Q: What chemical problem does this site on a bacterial ester cyclase pose?

A: It is mostly loops, mixing leucines and valines with small polar residues and exposed backbone. A binder has to cover greasy side chains without leaving polar groups buried and unpaired. All structures and binding effects here are computed, not measured, and may be mistaken.

Q: The target sequence is: MSEANKTIVRRFYAEVMNQGNVSVLDEIMAPDFRDHGETLFGSPQGREALKQGVTGARSLLSNLNVQLHDVIADGELVGVRGTMRCTHQGEFLGVAPSGNELTWNGVALFRVVDGKITERWFNSDSLSIVQQLGLVSPSGV

The starting minibinder, 64 residues long, is: MKLYLRVELFAKDKDGKEFVVVREKPVKEPTSKDIVELLKKVDEEVKKRGASLLYPLNIFTEWR

Predicted complex (target, then binder):
Amino acid sequence: MSEANKTIVRRFYAEVMNQGNVSVLDEIMAPDFRDHGETLFGSPQGREALKQGVTGARSLLSNLNVQLHDVIADGELVGVRGTMRCTHQGEFLGVAPSGNELTWNGVALFRVVDGKITERWFNSDSLSIVQQLGLVSPSGV
Amino acid sequence: MKLYLRVELFAKDKDGKEFVVVREKPVKEPTSKDIVELLKKVDEEVKKRGASLLYPLNIFTEWR
């Protein structure tokens, strides 16, 4: 059960996020999916809204790839730690495309029920993101 | 009740004291424009104090 739940979450990253195959969400995500994270990318509620969010993000951030470092599971919960990489090719957060590589770390907790992702708690390194985009000052000494 | 967009930026002044700069505004729903507006305000305050940024940066909404 825990291994099946990990596989569902690995498919989310490998197929949906990294390849843009949003139709996979019909197989692995509940229609009333809830996203609890407040992120710079919005917080789409529902499976169909997430499909649109992923497609939109990938149109602005090319070569998007989430590398998973750790995947753990206990019952219905799957936790992940990963690094996202992409190229800033579209206007993002009001910032004209720079062509720069963006990279940041994040963690997420997913609930998987009957082979479907039902909700996610998601946090990313928002300070790093906005610093790389030039929206706030670099960290100093 | 109103929905507020809130940005909290953690910083350290030149004496090593840690503090938080907070800016917020009421919104119907948060937009990228709203987020960028608040980010610029908190960053400017940190600059005015001659402070340096710390982790984390918090961006969220809450009902009040």

Each step alters the parent, the best binder so far. What do Phe60Arg and Thr61Asp do in its third strand?

A: The variant scores below the parent. Both substitutions add charge, but neither design has a reliable placement on the target, so contacts cannot explain the loss.

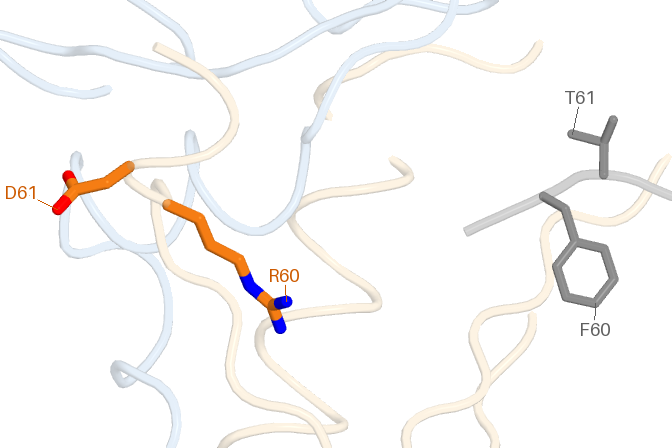
Phe60Arg and Thr61Asp, old binder overlaid on the new pose, with old side chains gray and new ones orange; target residues, otherwise blue, are too distant to appear. Dashes in these pictures mark polar contacts in a single prediction; the text goes by what most predictions agree on, which may be fewer bonds.

Q: And Asp43Tyr in the first helix, with Ile59Val in the third strand?

A: Predicted affinity is about unchanged. Trading an acid for an aromatic ring and trimming a methyl group leaves the placement uncertain, and the parent stays.

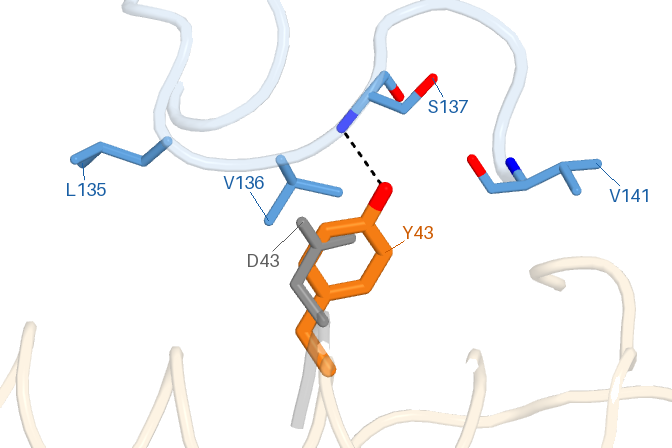
Asp43Tyr with target Leu135, Val136, Ser137 and Val141.

Q: What about Leu9Arg in the first strand, with Ser52Gln and Leu53Met in the third?

A: Computed binding goes down. There is still no dependable pose from which to read a cause.

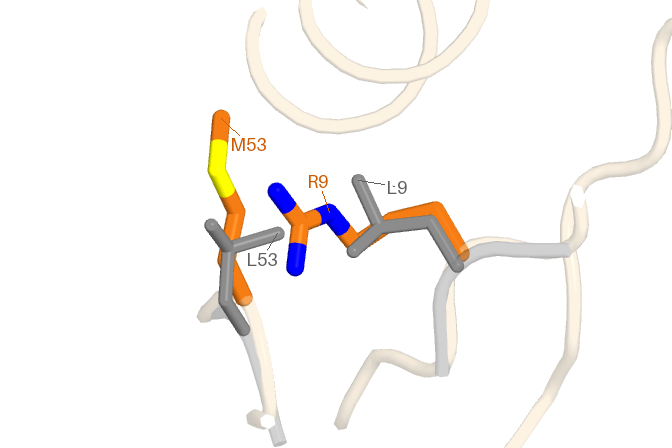
Leu53Met and Leu9Arg, old binder overlaid on the new pose, with no target residue in range.

Q: Suppose Leu39Ile, in the helix, accompanies Asp43Tyr and Ile59Val?

A: The trio is predicted to be harmless, but no improvement, and is not kept. The binding geometry remains unresolved.

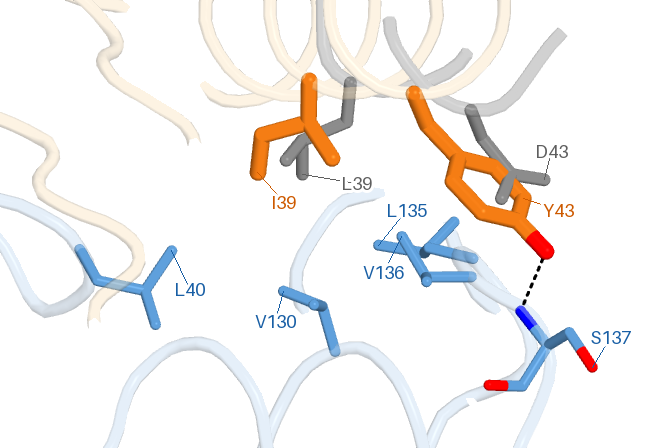
Asp43Tyr and Leu39Ile with target Leu40, Val130, Leu135, Val136 and Ser137.

Q: How do Ile35Val in the helix and Leu53Asn and Leu57Ile in the third strand fare?

A: They give a predicted loss. Hydrophobic bulk is removed, but without a trustworthy pose its role is unknown.

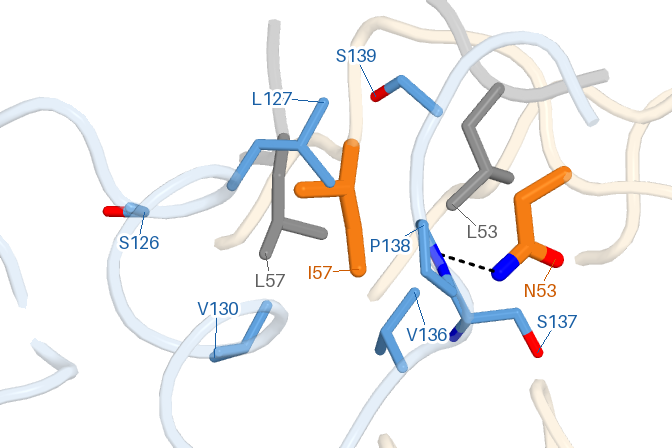
Leu53Asn and Leu57Ile with target Ser126, Leu127, Val130 and Val136 through Ser139.

Q: What of Ile35Gln and Asp43Tyr, with Leu54Met in the third strand?

A: Predicted affinity is far higher, and this becomes the parent. A definite pose appears, with binder Gln35 resting against target Thr39 and hydrogen-bonding to its side chain and backbone. Binder Tyr43 lies on target Val136 and Ser137 and bonds to the latter's backbone, while binder Met54 grazes target Leu127. Amide and phenol groups plausibly suit these loops by both covering surface and pairing polar atoms, though no substitution can be credited alone.

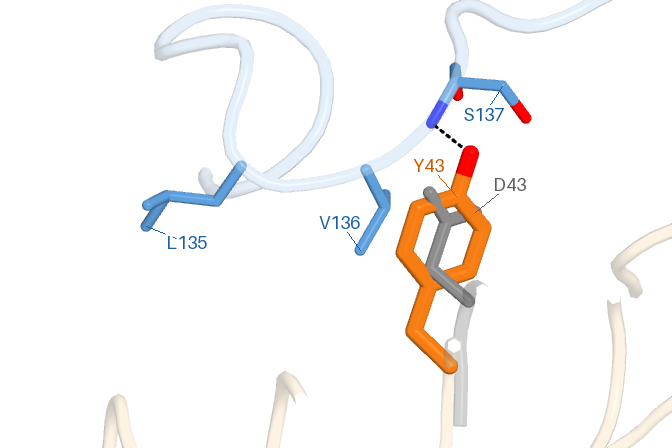
Asp43Tyr with target Leu135, Val136 and Ser137.

Q: What follows from Tyr55Gly and Ile59Tyr in that strand?

A: A large predicted loss. Binder Tyr59 meets target Leu40 and Ser126 but lacks isoleucine's backbone hydrogen bond to target Thr39. Binder Gly55 gives up a faint contact with target Asp125. The missing bond, or a strand loosened by glycine, may be responsible.

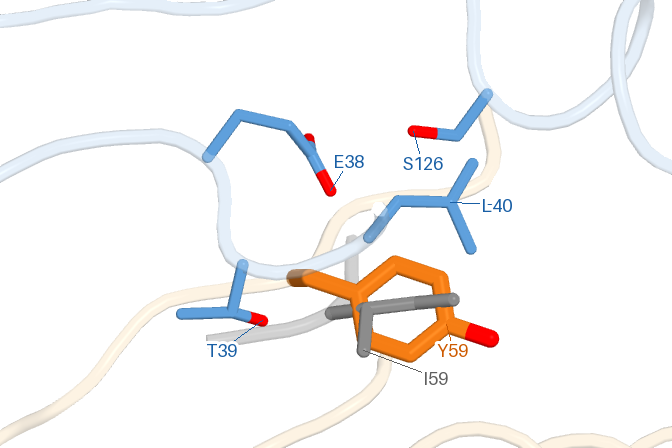
Ile59Tyr with target Glu38, Thr39, Leu40 and Ser126.

Q: And Leu39Ile with Ile59Val?

A: Computed binding goes down sharply. Binder Leu39 sits against target Val130, Leu135 and Val136, whereas isoleucine only brushes target Leu40, Val130 and Val136. Binder Leu53 also loses its packing on target Val136, although binder Val36 gains target Leu135 and binder Val59 keeps the backbone bond. This step cannot assign the loss to either substitution.

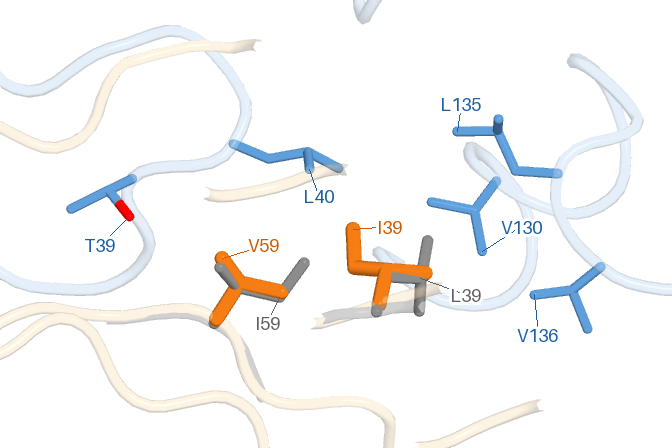
Leu39Ile and Ile59Val with target Thr39, Leu40, Val130, Leu135 and Val136.

Q: What if Ile59Val comes with Lys28Glu, in a loop?

A: That scores below the parent. Binder position 28 makes no lasting contact with either charge, and binder Val59 keeps its bond while adding packing against target Leu40. The contacts do not explain the drop.

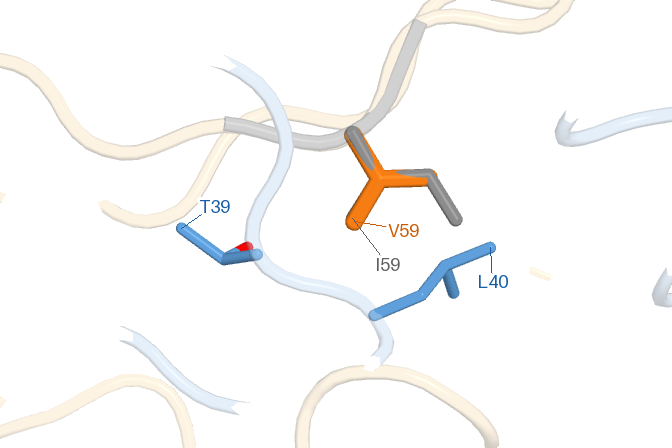
Ile59Val with target Thr39 and Leu40.

Q: How about Leu39Ile with Pro56Arg, in the third strand?

A: This is a predicted gain, and both are carried forward. Binder Ile39 again makes only light contacts, and target Val136 now packs against binder Met54 in place of Leu53. Binder Arg56 skims target Leu127, where proline had no steady contact. Replacing proline restores a backbone NH and may let the strand settle differently.

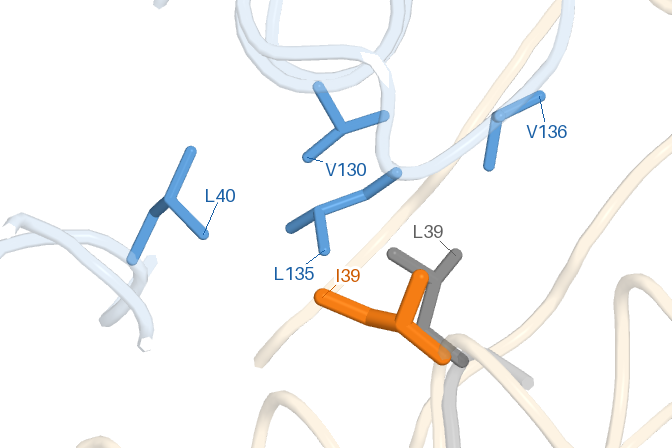
Leu39Ile with target Leu40, Val130, Leu135 and Val136.

Q: And Lys28Glu with Ile59Val on this parent?

A: The pair is predicted to be helpful and joins the parent. Binder Glu28 has no steady partner, and binder Val59 retains isoleucine's contacts with target Thr39 and Leu40. Elsewhere, binder Tyr43 gains target Leu135 and Val141, and binder Ala51 pairs its backbone with target Val141. The same substitutions scored lower earlier, so their effect apparently depends on the surrounding sequence.

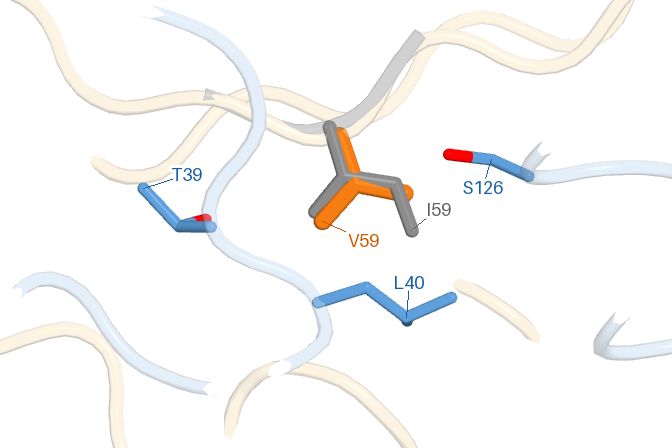
Ile59Val with target Thr39, Leu40 and Ser126.

Q: What do Gln35Ile, Ile39Val and Lys40Glu do in the helix?

A: Predicted affinity is far lower. Binder Ile35 reaches target Leu40 but cannot make glutamine's hydrogen bonds to target Thr39, a likely cost. Binder Val39 grazes only target Val136, and binder Glu40, like lysine, hardly meets target Leu135. Binder Pro30 also loses its packing on target Thr39 and Ser43.

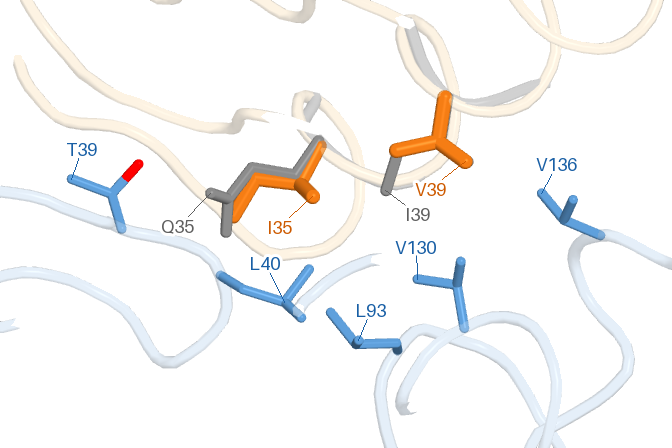
Gln35Ile and Ile39Val with target Thr39, Leu40, Leu93, Val130 and Val136.

Q: What about Ser32Val in the helix, Ala51Trp in a loop and Thr61Gln in the third strand?

A: They score far below the parent. Binder Val32, Trp51 and Gln61 settle against target Leu93, Ser137 and Thr39, respectively. However, target Val141 loses its backbone bond to binder position 51 and its packing with binder Tyr43 and Lys47, which may outweigh those additions.

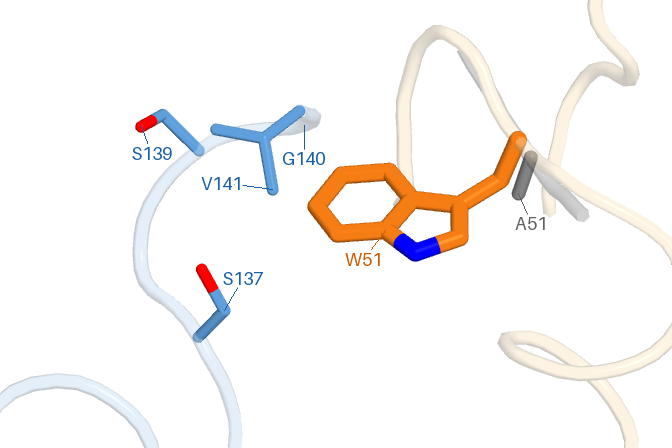
Ala51Trp with target Ser137, Ser139, Gly140 and Val141.

Q: And Pro30Val in a loop, with Leu53Ile and Val59Arg?

A: Computed binding goes far down, and the pose becomes unreliable. In the parent, Pro30 covers target Thr39 and Ser43, Leu53 skims target Gly140, and Val59 lies against target Leu40. A long, charged arginine may suit that leucine poorly, but its effect is not isolated.

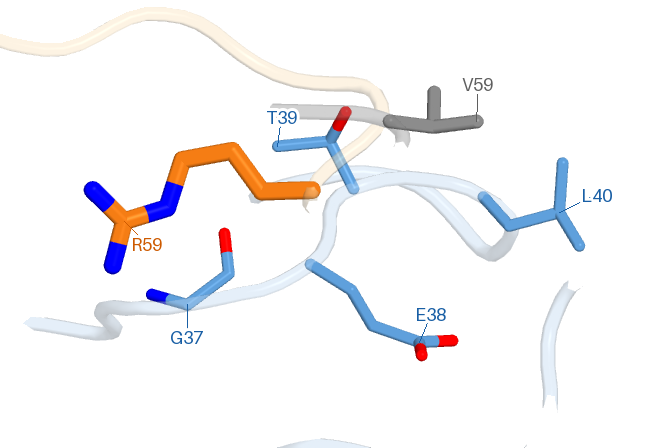
Val59Arg overlaid on the parent's pose, with target Gly37 through Leu40.

Q: How do Ala51Gly and Phe60Met fare?

A: They are predicted to be very harmful. Binder Met60, like phenylalanine, only brushes target Gly37 and Thr39. Binder Gly51 loses the bond to target Val141, which also parts from binder Tyr43 and Lys47. Glycine's flexibility may unsettle this region, despite new hydrogen bonds to target Ser137 and Ser139.

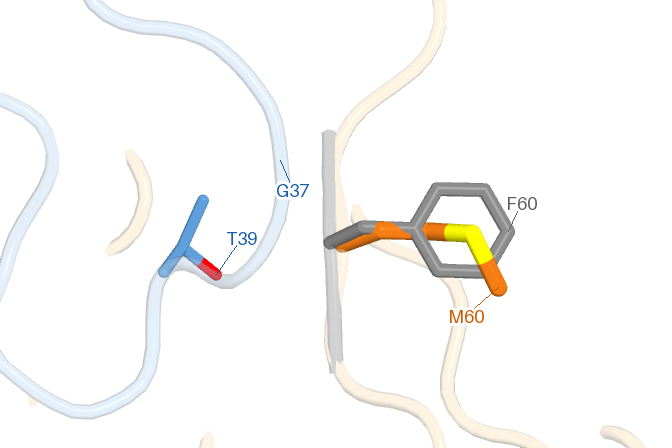
Phe60Met with target Gly37 and Thr39.

Q: What of Ala51Phe with Leu57Tyr?

A: The predicted loss is large. Binder Tyr57 keeps leucine's contacts with target Ser126, Leu127 and Val130. Binder Phe51 leans on target Ser139 instead of bonding to target Val141, and binder Tyr43 loses target Leu135 and Val141, suggesting trouble around this loop again.

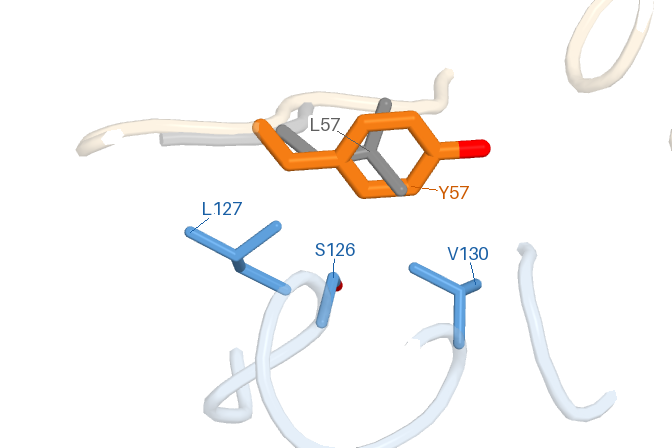
Leu57Tyr with target Ser126, Leu127 and Val130.

Q: And Leu57Ala with Phe60Pro?

A: Predicted affinity is much lower, with no dependable pose. Alanine removes most of the side chain covering the target helix. Binder Phe60 makes little contact, but proline could distort the strand beside the bond to target Thr39. Either might be the cause.

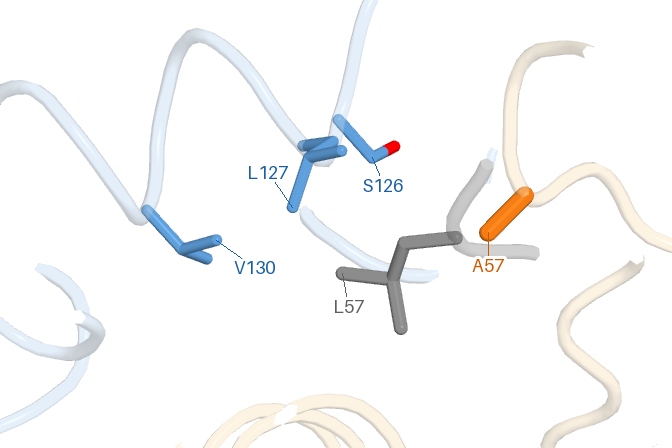
Leu57Ala with target Ser126, Leu127 and Val130.

Q: Which design is best overall?

A: The one carrying Lys28Glu, Ile35Gln, Leu39Ile, Asp43Tyr, Leu54Met, Pro56Arg and Ile59Val. It scores far above the start, with a confidently predicted interface.

Its sequence is: MKLYLRVELFAKDKDGKEFVVVREKPVEEPTSKDQVELIKKVYEEVKKRGASLMYRLNVFTEWR

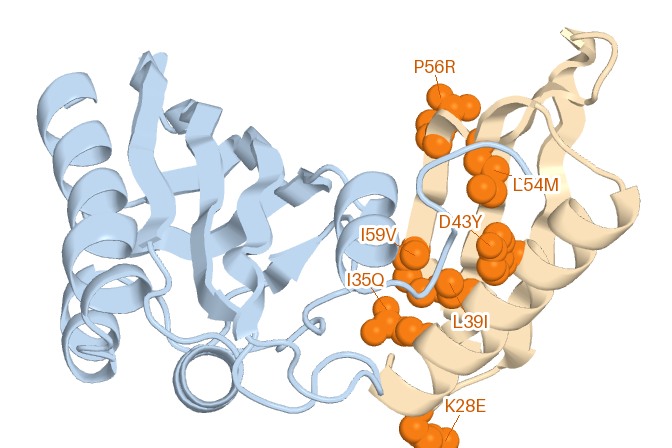
The final complex, target pale blue and binder pale orange, with side chains that differ from the start as orange spheres.

Q: What does this target want from a binder?

A: The predictions favor hydrogen bonds to two target loops, with hydrophobic packing alongside. Around target Thr39 and Leu40, the binder offers an amide at Gln35, a compact ring at Pro30, and backbone pairing with a small branched side chain at Val59. Along target Leu135 to Val141, it offers a hydrogen-bonding aromatic at Tyr43, long side chains at Met54 and Lys47, and the backbone of Ala51. Aliphatic binder residues Leu57 and Val36 cover the target helix and target Leu93, respectively.

The predictions disfavor glycine or bulky aromatics at binder position 51, tyrosine or arginine at 59, losing the amide at 35, and alanine at 57 with proline at 60. Each warning comes from combined substitutions, but together they suggest avoiding extra packing that costs a hydrogen bond to the target's backbone.